The binder covers a largely helical surface of GMP/IMP nucleotidase from Pseudomonadota, where aromatic and small nonpolar side chains lie among charged ones, and it reaches into neighbouring loops.

Target sequence: MPDPRPDWHAIDTVCLDLDGTLLDLSYDNYIWTKLVPQRYAARKALSLEAAYADLAPRFKAREGTLEWYCIEFWSRELGLDIVALHHEAKARVGWLPGAQQFLKRLRAADKRVVLLTNSHPTTLAIKHGYTGVLDLLDDAASSAEFDAPKEQPLFWERAQQRFGFDPARSLFADDSRPVLHAAHAAGIRWVYGVCRPDSDGTAHAHDEFQRIDSVAELAYNIS

Starting binder, a 64-residue minibinder with two helices: SMTPFEYAFERLEDALRDFLARQESIRRKGGEPPEADRAALERDLQRLLRTYEAFARELRRLMN

Structure prediction before any mutation:
Amino acid sequence: MPDPRPDWHAIDTVCLDLDGTLLDLSYDNYIWTKLVPQRYAARKALSLEAAYADLAPRFKAREGTLEWYCIEFWSRELGLDIVALHHEAKARVGWLPGAQQFLKRLRAADKRVVLLTNSHPTTLAIKHGYTGVLDLLDDAASSAEFDAPKEQPLFWERAQQRFGFDPARSLFADDSRPVLHAAHAAGIRWVYGVCRPDSDGTAHAHDEFQRIDSVAELAYNIS
Amino acid sequence: SMTPFEYAFERLEDALRDFLARQESIRRKGGEPPEADRAALERDLQRLLRTYEAFARELRRLMN
Repeated sequence: MPDPRPDWHAIDTVCLDLDGTLLDLSYDNYIWTKLVPQRYAARKALSLEAAYADLAPRFKAREGTLEWYCIEFWSRELGLDIVALHHEAKARVGWLPGAQQFLKRLRAADKRVVLLTNSHPTTLAIKHGYTGVLDLLDDAASSAEFDAPKEQPLFWERAQQRFGFDPARSLFADDSRPVLHAAHAAGIRWVYGVCRPDSDGTAHAHDEFQRIDSVAELAYNIS
Repeated sequence: SMTPFEYAFERLEDALRDFLARQESIRRKGGEPPEADRAALERDLQRLLRTYEAFARELRRLMN
């Protein structure tokens, strides 16, 4: 892969995804691949495989909606206290390699850092409580604030109005291909895809975006 | 067009269909299943687990 090197003299604002970009997605994957199906099976007196059969269509039916991101909706839909499950798994919360140092370098270089996440505000608050991530940023917004997920042009219109950044002088990093497309279509000049969002998982397949293993790779030549 | 999430869902549906079909076939025989049947069901179960995990990872990418 070519070395993705942004022109830091042309960048004033850095917009960053949270989960799978700054924080290790292994935490969220553990909750949703292991803990949720196990507890759902127990609650419903189902075998694990029967729980998979019941859960998957429920998740599929909500694809592309704001309810998809809403922890309170899923708690009601599944009959589980999903906030409690997040606290139960707290030992698994962590930074992706180099991500915390990258944020510190951006601040030292006087770049404005804005977190943009589809994650629910409750989930963000839990992760901040364990990592201090918001203390290293200038601003943050979730999709809930804009009533639009990051995959939609409306999110980018509202984020731009809310934070006042110039897309031509902005960088964005995220692991999600549809989100990267939306950011690019909104005019964001430097768009990068994180290819290893889960330290325990496999890298993303190649696509049309500049892919990096870690946001730390973007810090080359930042001053 | 088929997104990675839709693809993962279809793979999971296939794995689930295969597992349930084998489980039903073994159940209809009655009694204690032979080792070969238990081994085949275990292989189908492992495939089902892998496909569910791939599906759930795609789910998480869209949720975050």

Every structure here, and every gain, loss or tie, is computed rather than measured. Each trial makes one mutation in the working design, the best binder so far.

## Trial 1

Binder position 56, in helix 2, changes from A to E. The starting design has no reliable placement on the target, so the alanine's contacts are unknown. Is the variant predicted to be a stronger binder than the working design, or a weaker one?

A weaker one. It cannot be placed reliably either, so contacts offer no explanation.

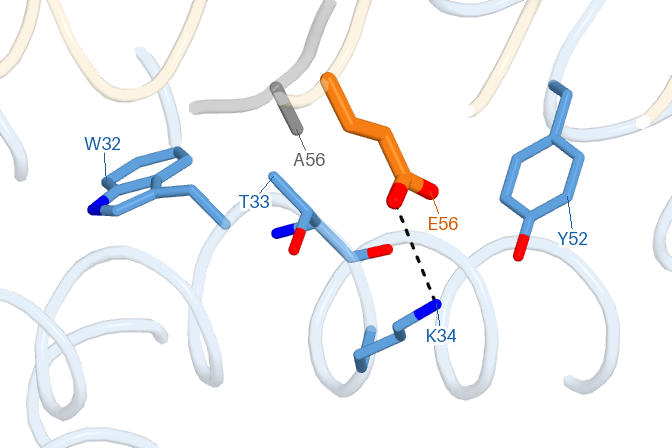
A to E at binder position 56, with the old side chain gray, the new one orange, and target W32, T33, K34 and Y52 blue. Dashes in these pictures mark polar contacts in a single prediction; a bond that most other predictions lack is treated as absent in the text.

## Trial 2

In helix 1, the mutation is F to K at position 5, whose starting contacts are also uncertain. Does the variant gain or lose predicted affinity?

It loses affinity. Its placement remains unresolved, though giving up an aromatic ring may remove useful packing surface.

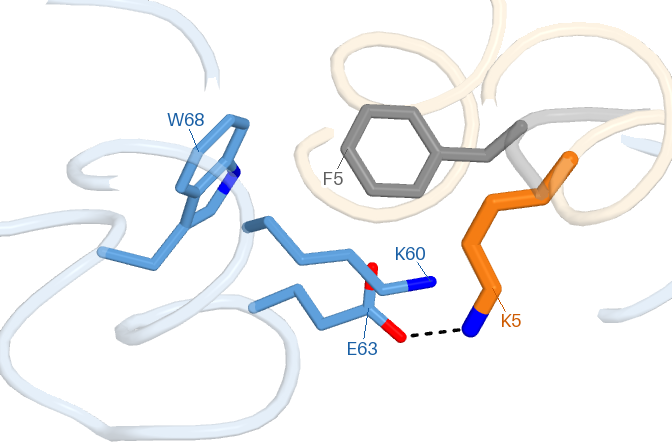
F to K at position 5, with target K60, E63 and W68.

## Trial 3

T changes to Y at position 3, a binder loop residue with no established partners. Is the modelled effect on binding a gain, a loss, or neutral?

A loss. Without a dependable model of the complex, the cause stays open.

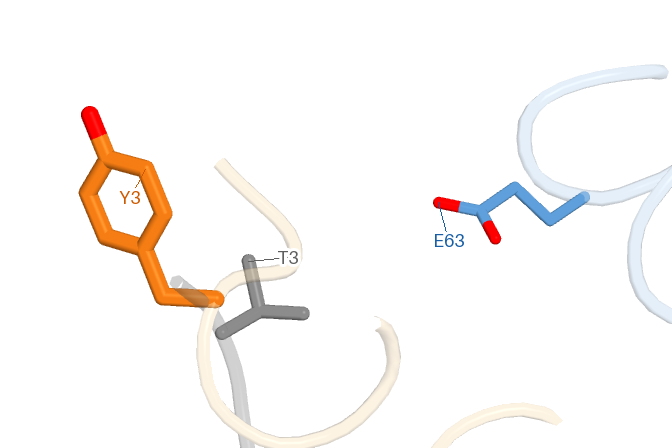
T to Y at position 3, with target E63.

## Trial 4

L becomes K at position 49 in helix 2, where the leucine's contacts are unknown. If you need predicted binding at least as good as the working design's, does this variant clear the bar?

Yes, and surpasses it, so the mutation is carried forward. The binder now takes a definite position, with its K49 against target Y52. A flexible, polar-tipped side chain may suit this spot better than a branched hydrophobic one.

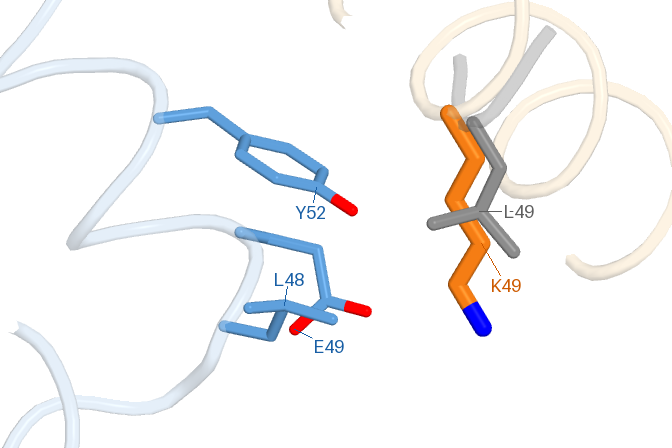
L to K at position 49, with target L48, E49 and Y52.

## Trial 5

F changes to L at position 9 in helix 1, where the ring rests on target A56, P57 and K60. Does this bring stronger predicted binding?

No, binding weakens sharply, and the binder's placement becomes uncertain. Leucine probably cannot cover this patch as the broad ring does.

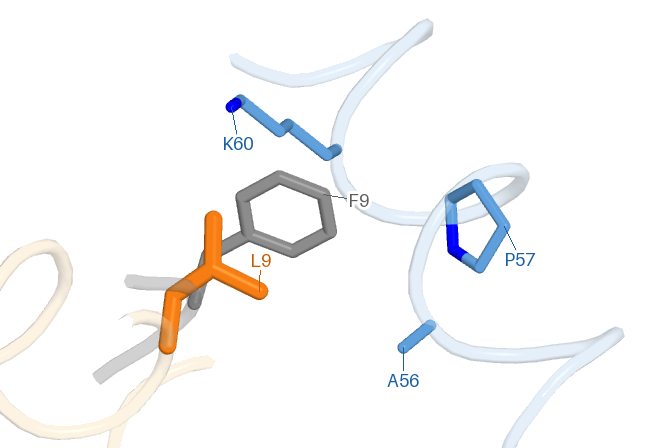
F to L at position 9, with target A56, P57 and K60.

## Trial 6

F to V at position 55 replaces a helix 2 ring that lies against target A56 and F59. Which better describes the modelled variant, a stronger binder or a weaker one?

A weaker one, with no trustworthy bound arrangement. Valine is likely too short to fill the space, and it is less suited to helices.

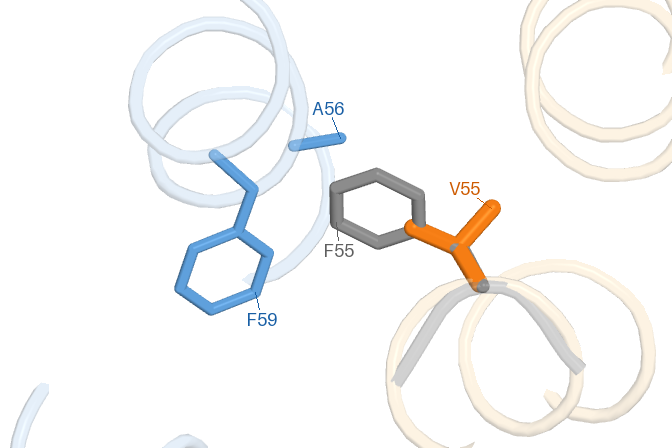
F to V at position 55, with target A56 and F59.

## Trial 7

L becomes N at position 45 in helix 2, where leucine only grazes target E49. Is affinity expected to rise or fall?

It falls steeply, and the complex is no longer well defined. So faint a contact hardly explains this, but asparagine is a poor helix former and may unsettle the binder.

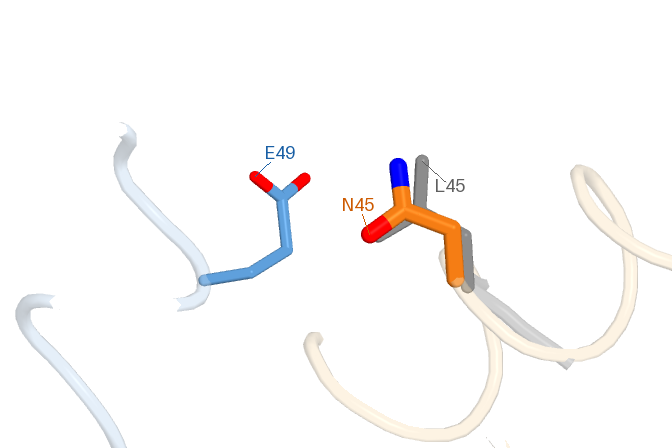
L to N at position 45, overlaid on the earlier design's pose, with target E49.

## Trial 8

L changes to M at position 12 in helix 1, where leucine just brushes target A56. Would you call the predicted effect a gain, a loss, or neutral?

A loss. Methionine makes the same light contact, while binder A56 loses its packing against target W32. The mutation may subtly shift how the helices sit.

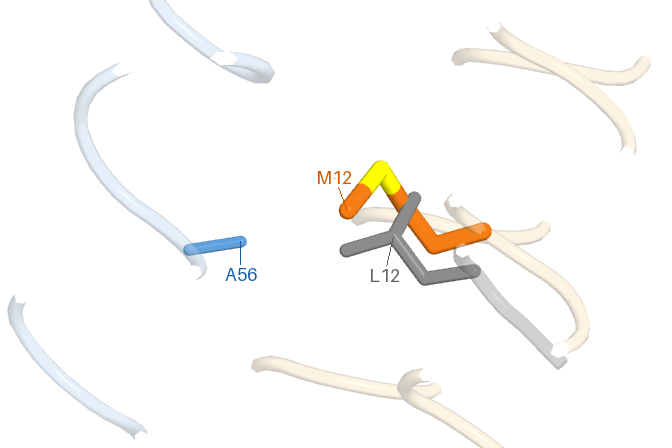
L to M at position 12, with target A56.

## Trial 9

N becomes R at position 64, the binder's last residue. The asparagine touches and hydrogen-bonds to target D19, and its backbone hydrogen-bonds to that of target N118. Does the variant at least equal the working design in predicted binding?

No, it falls far short, and has no reliable placement. Although arginine could complement an aspartate's charge, it may be too long to fit among these loops.

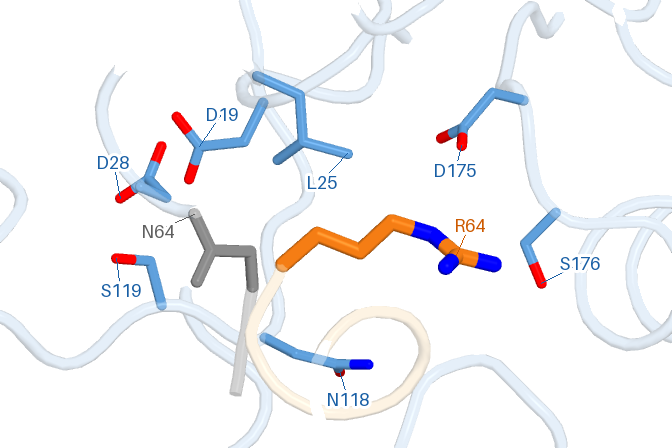
N to R at position 64, with target residues including D19, N118 and S119.

## Trial 10

L changes to R at position 45, replacing the helix 2 leucine that skims target E49. Does computed binding strengthen?

Yes, and the variant becomes the working design. Binder R45 lies against target E49 and forms a salt bridge with it, while binder K49 now sits near the like-charged target K34. Arginine probably helps by combining reach and opposite charge with a helix preference that asparagine lacks.

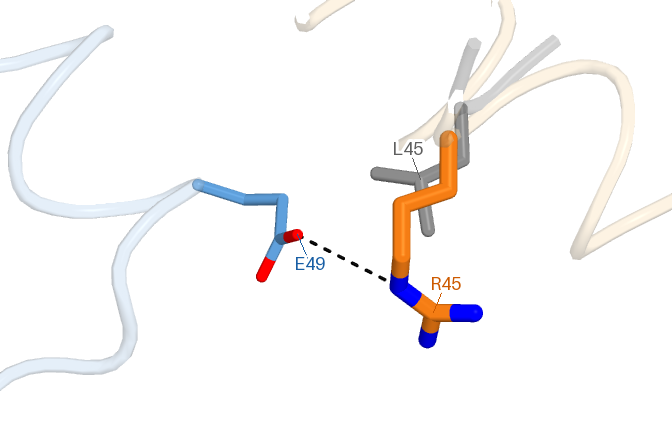
L to R at position 45, with target E49.

## Trial 11

L becomes F at position 16 in helix 1, where leucine sits against target A53. Should you expect a stronger binder or a weaker one?

The prediction is a much weaker one, whose position on the target is unclear. The rigid ring may be too bulky for this space.

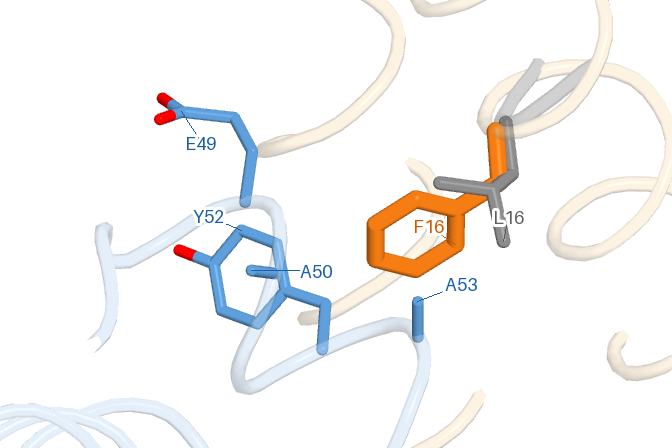
L to F at position 16, overlaid on the earlier design's pose, with target E49, A50, Y52 and A53.

## Trial 12

E changes to N at position 53 in helix 2. The glutamate contacts target T33 and forms a salt bridge with target K34. Is predicted affinity gained or lost?

It is lost, by a wide margin, and no clear bound arrangement remains. Shorter and uncharged, asparagine presumably cannot replace the pairing with lysine.

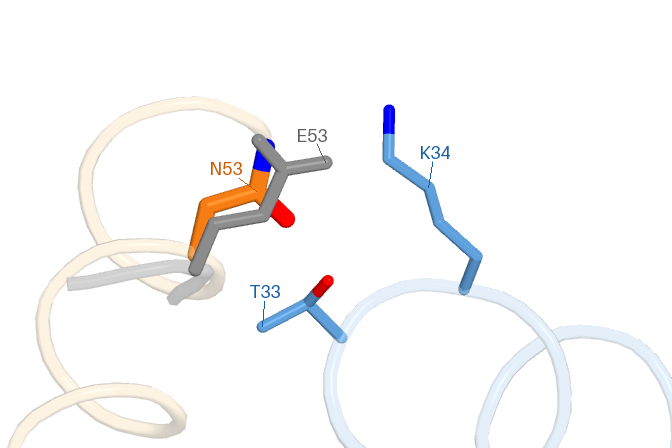
E to N at position 53, with target T33 and K34.

## Trial 13

L becomes W at position 48 in helix 2, where leucine nestles against target E49 and Y52. Does modelled binding show a gain, a loss, or no change?

A large loss. The binder cannot be placed with confidence, perhaps because tryptophan crowds a site that leucine already fills.

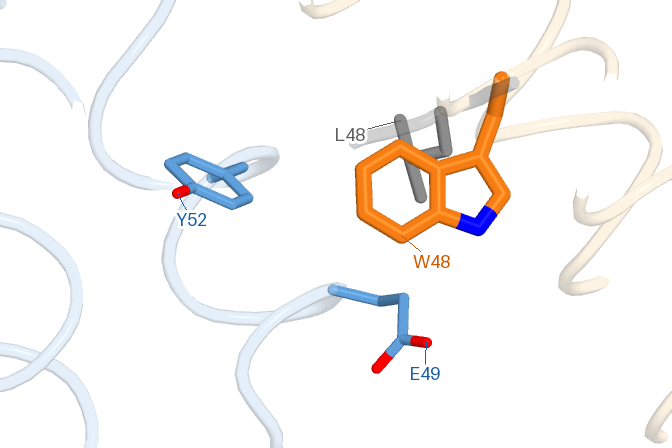
L to W at position 48, with target E49 and Y52.

## Trial 14

K to A at position 49 removes a helix 2 positive charge lying close to target K34. Is the variant predicted to bind at least as well as the working design?

Yes, it roughly matches it, and the working design keeps lysine. Alanine only lightly touches target Y52, so reduced repulsion may offset reduced packing. The earlier gain here may owe more to removing leucine than to adding charge.

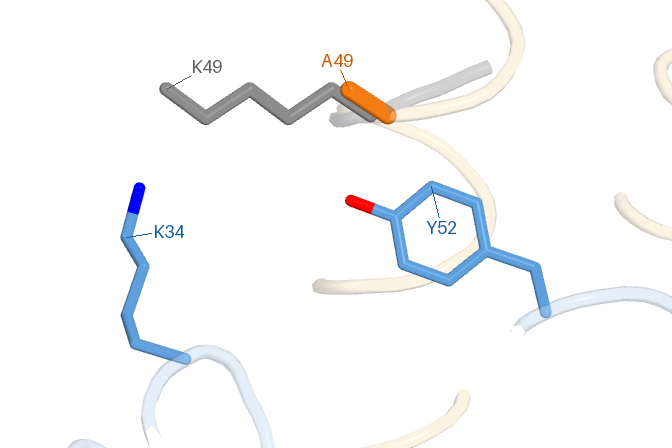
K to A at position 49, with target K34 and Y52.

## Trial 15

R changes to V at position 60 in helix 2. The arginine lies against target D28 and W32, forming a salt bridge with D28. Does the mutation strengthen predicted binding?

Yes, greatly, and it is carried forward. Binder V60 fits against target L25, D28, N29 and W32. Compact nonpolar packing appears to be worth more here than the salt bridge.

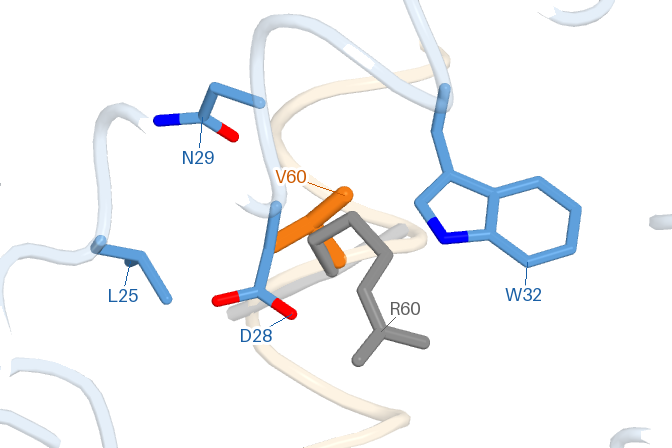
R to V at position 60, with target L25, D28, N29 and W32.

## Trial 16

L becomes F at position 62 in helix 2, where leucine leans on target W68. Is the modelled binder stronger or weaker?

Neither; it is about equivalent, and leucine stays. The ring contacts target E63 as well as W68, but binder Y52 loses its packing against target T33, so the changes may cancel.

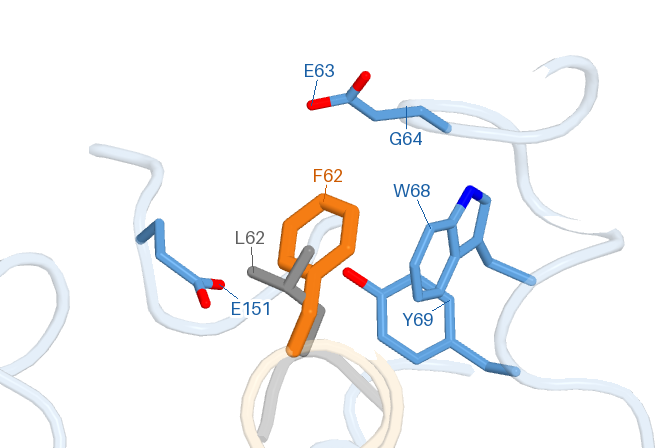
L to F at position 62, with target residues including E63, W68 and Y69.

## The resulting design

The best design carries L to R at position 45, L to K at position 49 and R to V at position 60. Its predicted binding is far better than the starting design's, and its interface is modelled with confidence.

Final sequence: SMTPFEYAFERLEDALRDFLARQESIRRKGGEPPEADRAALERDRQRLKRTYEAFARELVRLMN

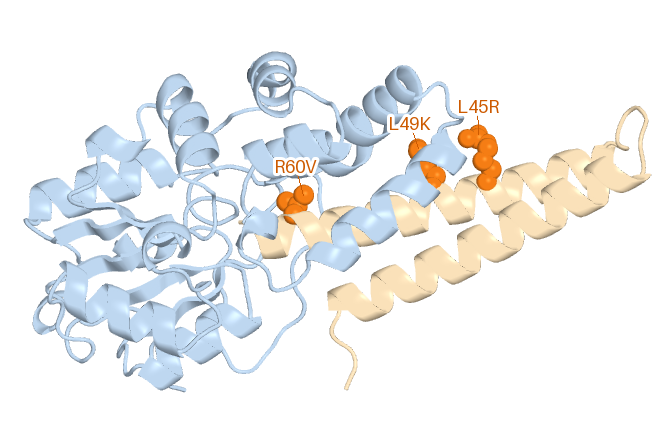
The whole final complex, with the target pale blue, the binder pale orange, and side chains that differ from the start as orange spheres.

The predictions favor a nonpolar core built on binder F9 and F55, whose rings cover the target around A56, P57 and F59, with binder F5 reaching target W68. Leucine is preferred at binder positions 12, 16 and 48, and a compact valine at 60, beside target L25 and W32. Binder Y52, L59 and M63 add packing, though no trial varies them.

Around this core, the models favor binder R45 paired with target E49, binder E53 with target K34, and a small polar N64 beside target D19 and S119. Binder position 49 accepts lysine or alanine, and position 62 leucine or phenylalanine.

The binder changes to avoid, by these predictions, are removing the rings at 5, 9 and 55, adding bulk at 3, 16, 48 or 64, putting glutamate at 56, and placing asparagine at 45 or 53.